Target, an HD domain-containing protein from the Patescibacteria group: MGNIELNPVKLGDLEVGWWKAHNDKDKPRMAQLLIEHNVALYGFAPEEAQEALKSLVQGVNYHDTREWDKAVEVTTSYYQKIKDKTGLGFDPKEVAKLEVGWWKLHDELEENPDKTRLAETFAKLYATQFGIGVEKMTKAGKLKAEATREHDLAEKSGTPEDEVENHWDKANQLLIEFYSELKTAIGG

Starting design, a 64-residue minibinder: MTIKELLERVAELLEEFGDEDREDFEEFFVEVMEEMPGKDDSEVVEAIKRVLIVLELAPYIPYF

In silico complex, binder last:
Amino acid sequence: MGNIELNPVKLGDLEVGWWKAHNDKDKPRMAQLLIEHNVALYGFAPEEAQEALKSLVQGVNYHDTREWDKAVEVTTSYYQKIKDKTGLGFDPKEVAKLEVGWWKLHDELEENPDKTRLAETFAKLYATQFGIGVEKMTKAGKLKAEATREHDLAEKSGTPEDEVENHWDKANQLLIEFYSELKTAIGG
Amino acid sequence: MTIKELLERVAELLEEFGDEDREDFEEFFVEVMEEMPGKDDSEVVEAIKRVLIVLELAPYIPYF
């Protein structure tokens, strides 16, 4: 499983943290938390995480302009750096397609309450990335899709202010559970 | 690099940003530096290096 040792509470807190920073349009804090998240998840040095993340963020920019082939191309570079750092055996292009694929699917599903397809895509993404059977990631895929839904509810225009923080808290707990399932599935 | 050289690099990066980003990035830098009283030089150097790493990623983050 490479040299990855997961701390689920730390990873969940960092990810909700940069989700919140993004929602607040706080670029320096988002960048800081993204870097820390990639250091914690993949074992990058901070400057290595920063360089890798330039590719991921460029992929998101291409997705936002609906240039999906370019989004996959630059996201492949991100996953190549992860592969090089971790020694994992995945195909970076295959994982990048799954990454961009769930961005596209998430947008297509918008207000659709059935997130089953999103959960399946997350399960396949992490199973492929970590080289394990997709059946071991079914629960984790659902947890990540549910966390994404809570994130979306927290950001949705019209959500009562007292409910916004409740949605962020639920997203945080679901991400901690997601990383706990991932840790168990990869044997760490 | 000396602390002076690192601070000059931060100033150079901040001058390259648009007005909206510069205000946010300056606030971030000030928050980090406000934690430095009482730290030794090596701790201050590492803190400023982390500021530089963040400042070189943050401009690429898309607005929404």

The site was mostly helical. On the target, Pro28, Met30, Ala31, Ile35, Leu53 and Val57 offered a nonpolar surface, bordered by polar residues such as Lys27, Gln50, Lys54 and Asn61. The binder covered it with its second and third helices and a C-terminal tail. All structures and binding outcomes here came from a predictive model, not from measurement.

Each variant was compared with the template, the best design up to that point. Swaps always refer to the binder.

The first variant paired Phe28Thr with Phe64Tyr, and predicted binding was weaker. In the binder's second helix, Phe28 had rested on target Pro28, whereas the small threonine found no steady partner. In the tail, Phe64 had packed against target His22, but tyrosine only grazed His22 and Lys25. Either loss could have been responsible.

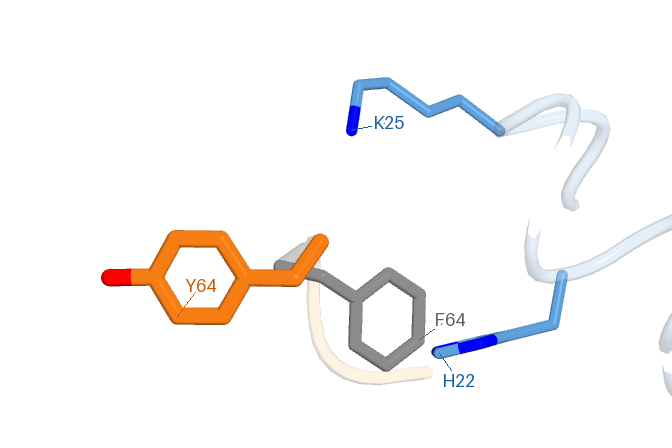
Phe64Tyr beside target His22 and Lys25, with the old side chain in gray, the new one in orange and target residues in blue. Each close-up shows one of several predicted models, with close polar atoms joined by dashes; the discussion ignores those that don't recur across predictions.

Phe28Met, on its own, was expected to hurt. Methionine still reached target Pro28, although binder Ala58 lost contact with target Lys27. Aromatic rings stack well against proline, so a flexible chain was probably a poorer substitute for that flat face.

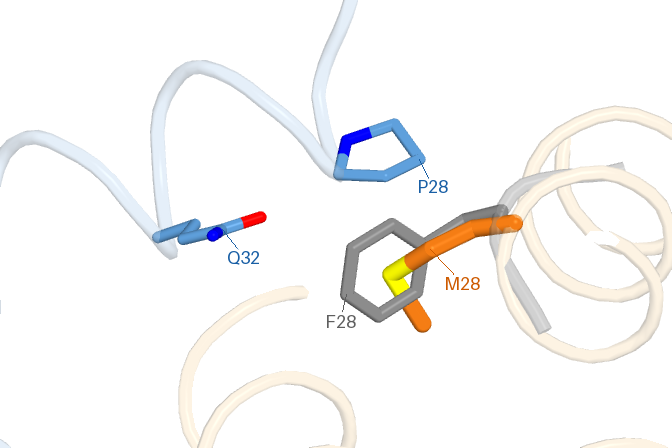
Phe28Met with target Pro28 and Gln32.

Glu56Asp, in the third helix, was predicted to weaken binding. Both acids merely brushed target Gln50 and Lys54, so the contacts did not explain the result. Aspartate's lower helix propensity is one possible cause.

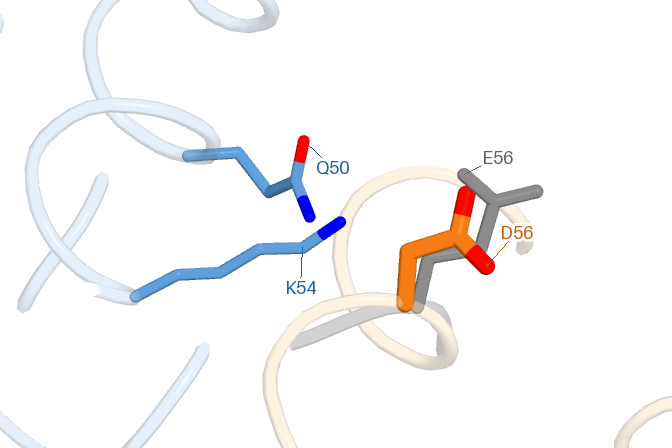
Glu56Asp with target Gln50 and Lys54.

With Ala58Arg, the binder was less likely to bind, by the model. Alanine had sat against target Lys27 near the end of the third helix, and arginine put a positive charge next to that lysine. Binder Ile61 also lost its backbone hydrogen bond to Lys27 and its packing on target Met30. Repulsion and added bulk may have unsettled the tail.

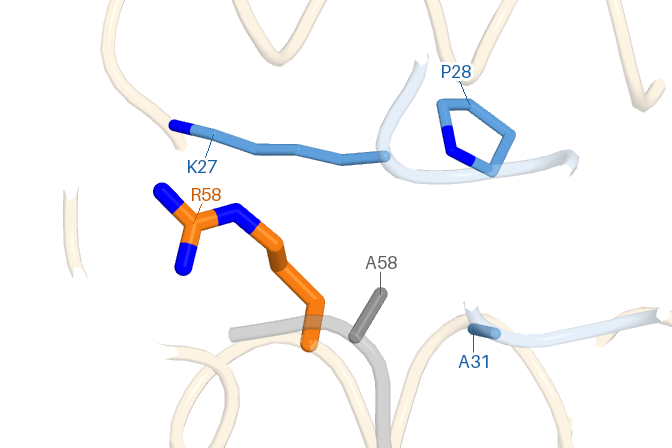
Ala58Arg with target Lys27, Pro28 and Ala31.

Glu56Ile together with Tyr60Asn left predicted binding about the same. Isoleucine packed on target Gln50, which glutamate had hardly reached. Asparagine gave up the tyrosine's packing on target Lys54 but kept the backbone hydrogen bond to target Asn61. Gains and losses may have cancelled, and the template was retained.

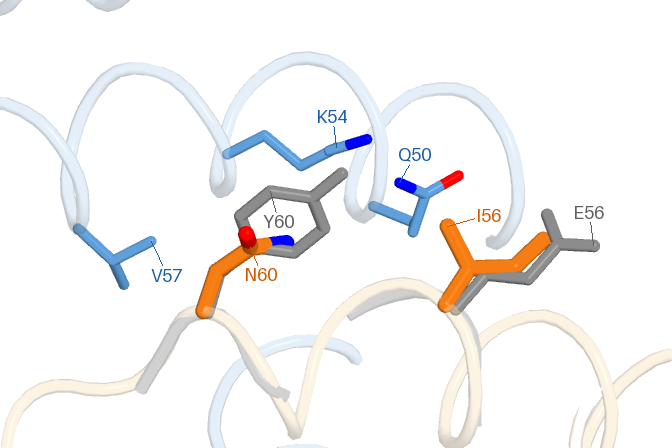
Tyr60Asn and Glu56Ile with target Gln50, Lys54 and Val57.

Phe28Ile with Ile61Val was predicted to be damaging. Isoleucine at 28 touched target Pro28 and Arg29, but again without an aromatic face. In the tail, the shorter valine held on to target Met30 and Ala31 while losing both the packing and the backbone hydrogen bond that Ile61 had made with target Lys27. Binder Asp24 also came near the like-charged target Asp26. The blame could not be assigned to one swap.

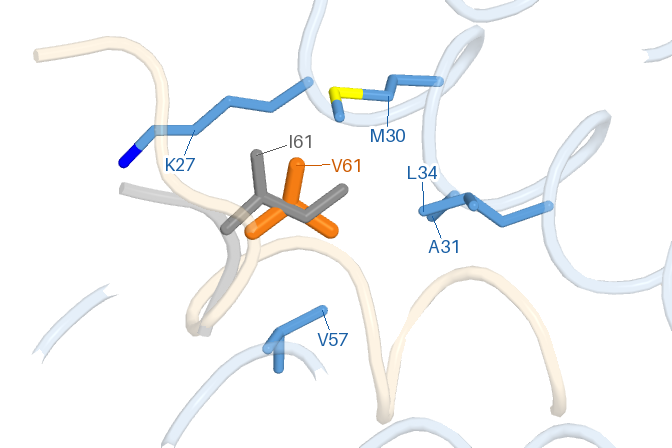
Ile61Val with target Lys27, Met30, Ala31, Leu34 and Val57.

Ile53Arg was predicted to be tolerated, with no real gain, and was not kept. Arginine lay along target Pro46, Glu47 and Gln50 as isoleucine had. Its long hydrocarbon stem could apparently do the same packing at this fairly polar edge of the site.

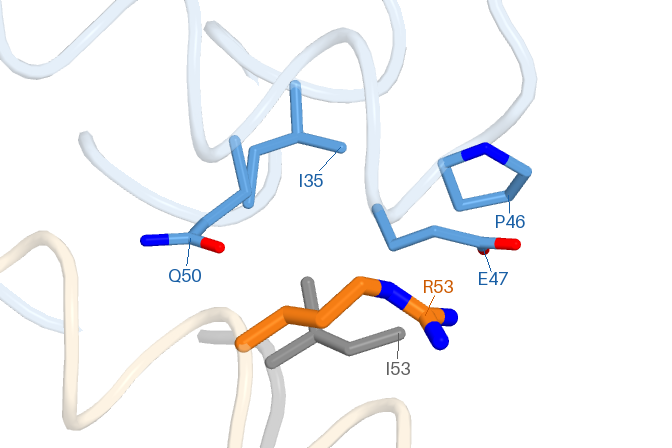
Ile53Arg with target Ile35, Pro46, Glu47 and Gln50.

Glu27Arg was predicted to strengthen binding and became the template. Neither residue at this second-helix position made steady contact with the target. Elsewhere, binder Arg50 gained packing on target Pro46, and binder Pro62 on target Val60. The effect was presumably indirect, perhaps from reversing a charge in a very acidic helix.

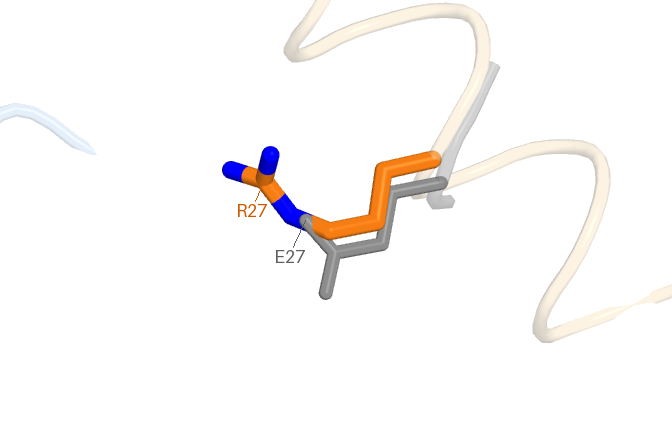
Glu27Arg, with no target residue close enough to be drawn.

When Asp24Tyr was combined with Ala58Ser, predicted binding was much weaker. Aspartate had only skimmed the target, while tyrosine pressed against target Asp26 and Pro28, and binder Arg27 formed a salt bridge with Asp26. Serine, however, loosened the contact that alanine had made with target Lys27. A bulky ring at 24 or a hydroxyl at 58 may have fitted badly. The extra contacts did not translate into a better prediction.

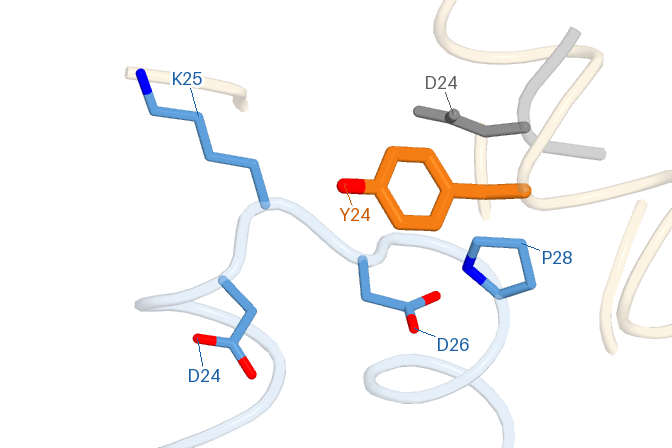
Asp24Tyr with target Asp24, Lys25, Asp26 and Pro28.

Ala58Ile plus Phe64Asn made little difference to predicted binding, so the template stood. Isoleucine extended the packing at 58 from target Lys27 to Pro28. Asparagine abandoned everything Phe64 had been doing in this template: packing on target His22, Val60 and Asp64, and a backbone hydrogen bond to target Lys25. Either the isoleucine compensated, or the terminal ring mattered less than its contacts suggested.

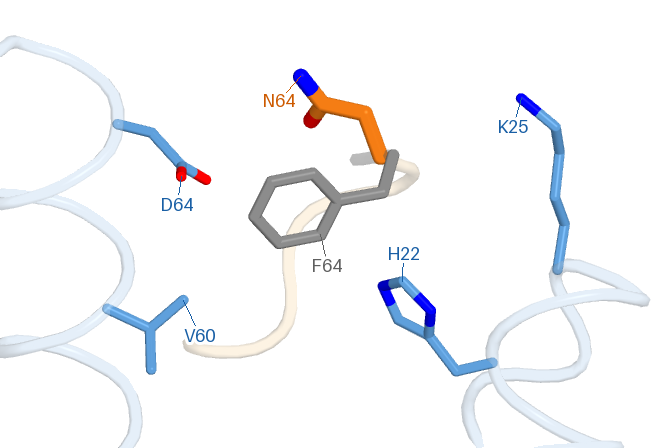
Phe64Asn with target His22, Lys25, Val60 and Asp64.

Asp21Asn was essentially neutral in the prediction and was not adopted. The aspartate, in the second helix, had formed a salt bridge with target Lys27, which the uncharged asparagine hardly touched. Exposed salt bridges often contribute little because water competes for both charges, and that may have applied here.

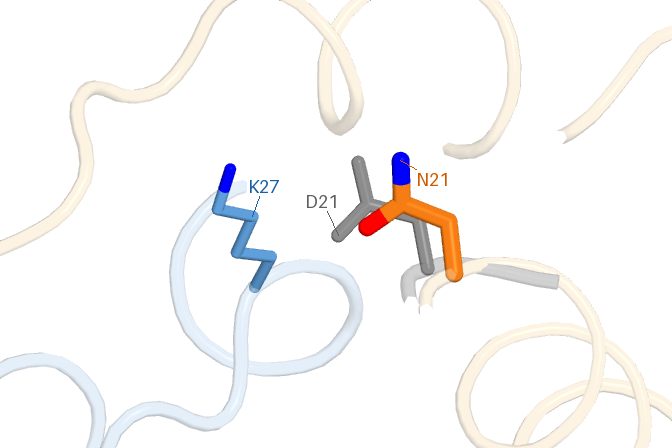
Asp21Asn with target Lys27.

Ile61Met with Phe64Leu was expected to hurt. Methionine packed on target Lys27, Met30 and Ala31 as isoleucine had, but without the backbone hydrogen bond to Lys27. Leucine kept only target Val60 among the phenylalanine's partners, and binder Pro62 came away from target Asn61. The tail seemed less well seated overall.

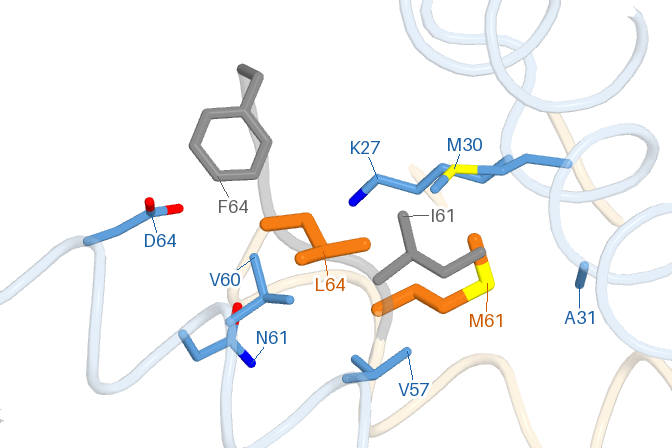
Ile61Met and Phe64Leu with target Lys27, Met30, Ala31, Val57, Val60, Asn61 and Asp64.

Ile53Leu with Ile61Met was more likely to bind, by the model, and both swaps entered the template. Leucine preserved the packing on target Pro46, Glu47 and Gln50 and a backbone hydrogen bond to Gln50. Methionine behaved as in the previous variant. Binder Val54 gained target Ala31, and binder Tyr60 gained target Gln58. Leucine suits a helix better than the beta-branched isoleucine, which may have helped seat the third helix. Since Ile61Met had appeared in both a weaker and a stronger prediction, its partner swap evidently mattered, but its own contribution remained unknown.

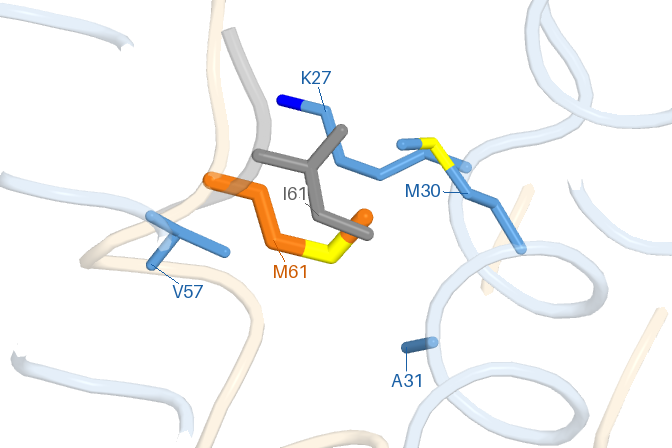
Ile61Met with target Lys27, Met30, Ala31 and Val57.

Leu57Trp with Pro62Ser was predicted to be severely damaging. Binder Leu57 had sat at the center of the interface, among target Ala31, Ile35, Leu53 and Lys54. Tryptophan lost Ile35 and Lys54, reached target Leu34 and Val57, and hydrogen-bonded to the backbone of target Gln50. Serine dropped the proline's contact with target Val60, and binder Tyr60 lost its backbone hydrogen bond to target Asn61. The large indole may have pushed the third helix out of place, although the serine could have contributed.

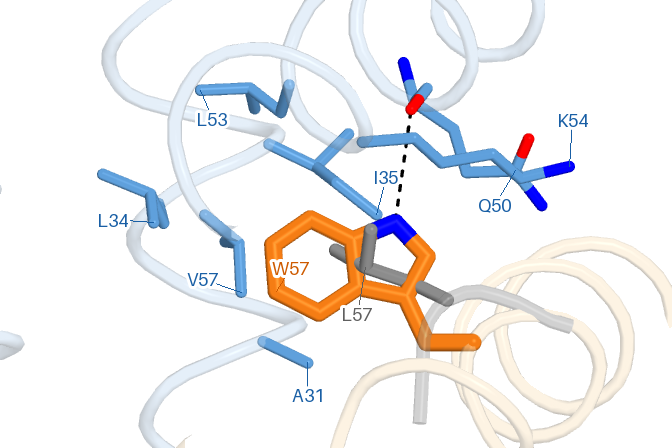
Leu57Trp with target Ala31, Leu34, Ile35, Gln50, Leu53, Lys54 and Val57.

Pro62Val and Tyr63Gly together were predicted to be advantageous, and both were carried forward. Neither new residue did more than graze the target, and valine gave up the proline's packing on target Val60. Their neighbors shifted, however. Binder Met61 gained the backbone hydrogen bond to target Lys27, and binder Phe64 moved from target Lys25 and Lys27 onto Val57 and Val60. Removing proline and adding glycine probably freed the tail to lay its ring on a more hydrophobic surface.

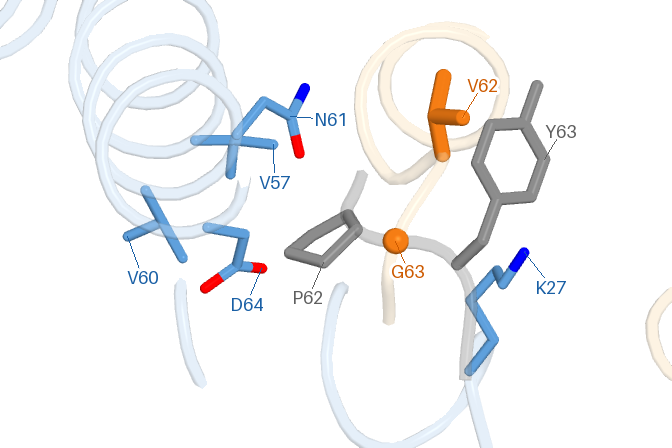
Pro62Val and Tyr63Gly with target Lys27, Val57, Val60, Asn61 and Asp64.

Asp24His with Glu26His gave weaker predicted binding. Histidine at 24 packed on target Pro28 as aspartate had, and binder position 26 had no steady target contact before or after. The contacts offered no explanation.

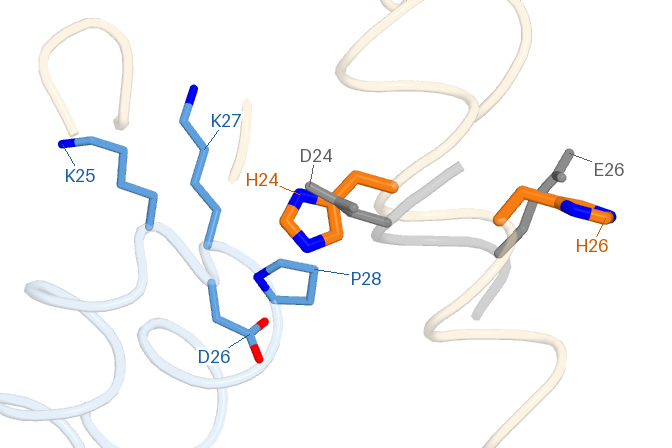
Asp24His and Glu26His with target Lys25, Asp26, Lys27 and Pro28.

Asp24His paired with Leu52Ile left the prediction roughly unchanged, and the template stayed. Histidine now touched target Asp26 as well as Pro28, while binder position 52, in the third helix, remained clear of the target. This suggested that histidine at 24 was tolerable and that Glu26His had been the costlier swap in the preceding variant, unless Leu52Ile was masking a loss.

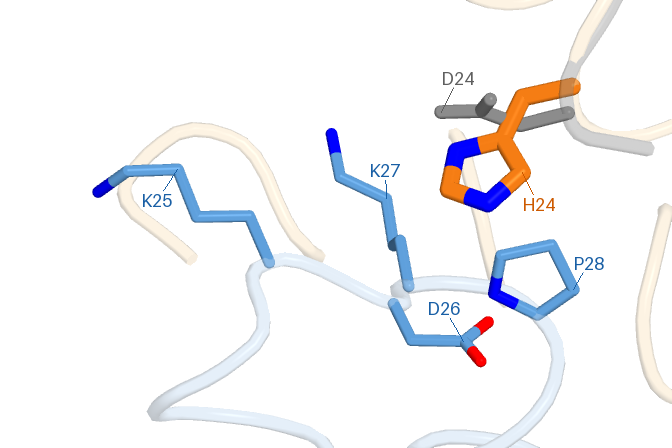
Asp24His with target Lys25, Asp26, Lys27 and Pro28.

The best design overall carried Glu27Arg, Ile53Leu, Ile61Met, Pro62Val and Tyr63Gly. Its predicted binding was much stronger than that of the starting design, and its interface was modelled with confidence.

Final design: MTIKELLERVAELLEEFGDEDREDFERFFVEVMEEMPGKDDSEVVEAIKRVLLVLELAPYMVGF

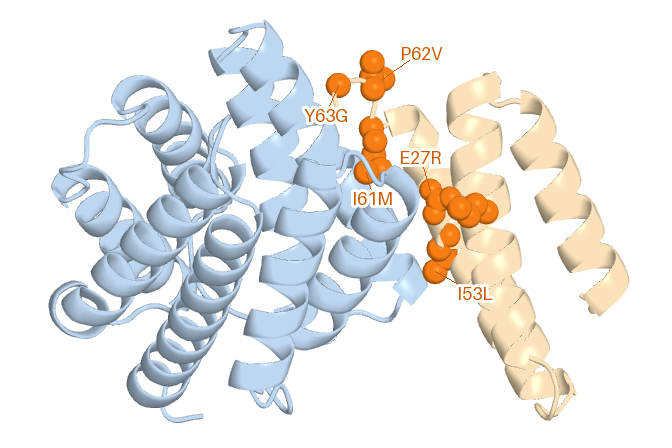
The final complex, with the target in pale blue, the binder in pale orange and side chains that differ from the start as orange spheres.

For this target, the predictions favored a nonpolar center of moderately sized side chains. Binder Val54 covered target Pro28, Ala31 and Gln32, binder Leu57 lay among target Ala31, Ile35, Leu53 and Lys54, and binder Met61 spanned target Lys27, Met30, Ala31 and Val57. Target Pro28 appeared to want an aromatic partner: binder Phe25 and Phe28 both met it, and every variant that replaced Phe28 fared worse. At the rim, binder position 53 accepted different side chains able to pack along target Pro46, Glu47 and Gln50, with leucine in the best design.

The predictions also favored a flexible tail, with valine and glycine at binder positions 62 and 63, backbone hydrogen bonds from binder Tyr60 and Met61 to target Asn61 and Lys27 respectively, and binder Phe64 on target Met30, Val57 and Val60. Arginine was preferred to glutamate at binder position 27 despite lacking steady contact, while the salt bridge from binder Asp21 seemed dispensable. They argued against a positive charge at binder position 58, beside target Lys27, and against aspartate at 56. Tryptophan at 57 and tyrosine at 24 also looked best avoided, though each was tried only alongside another swap.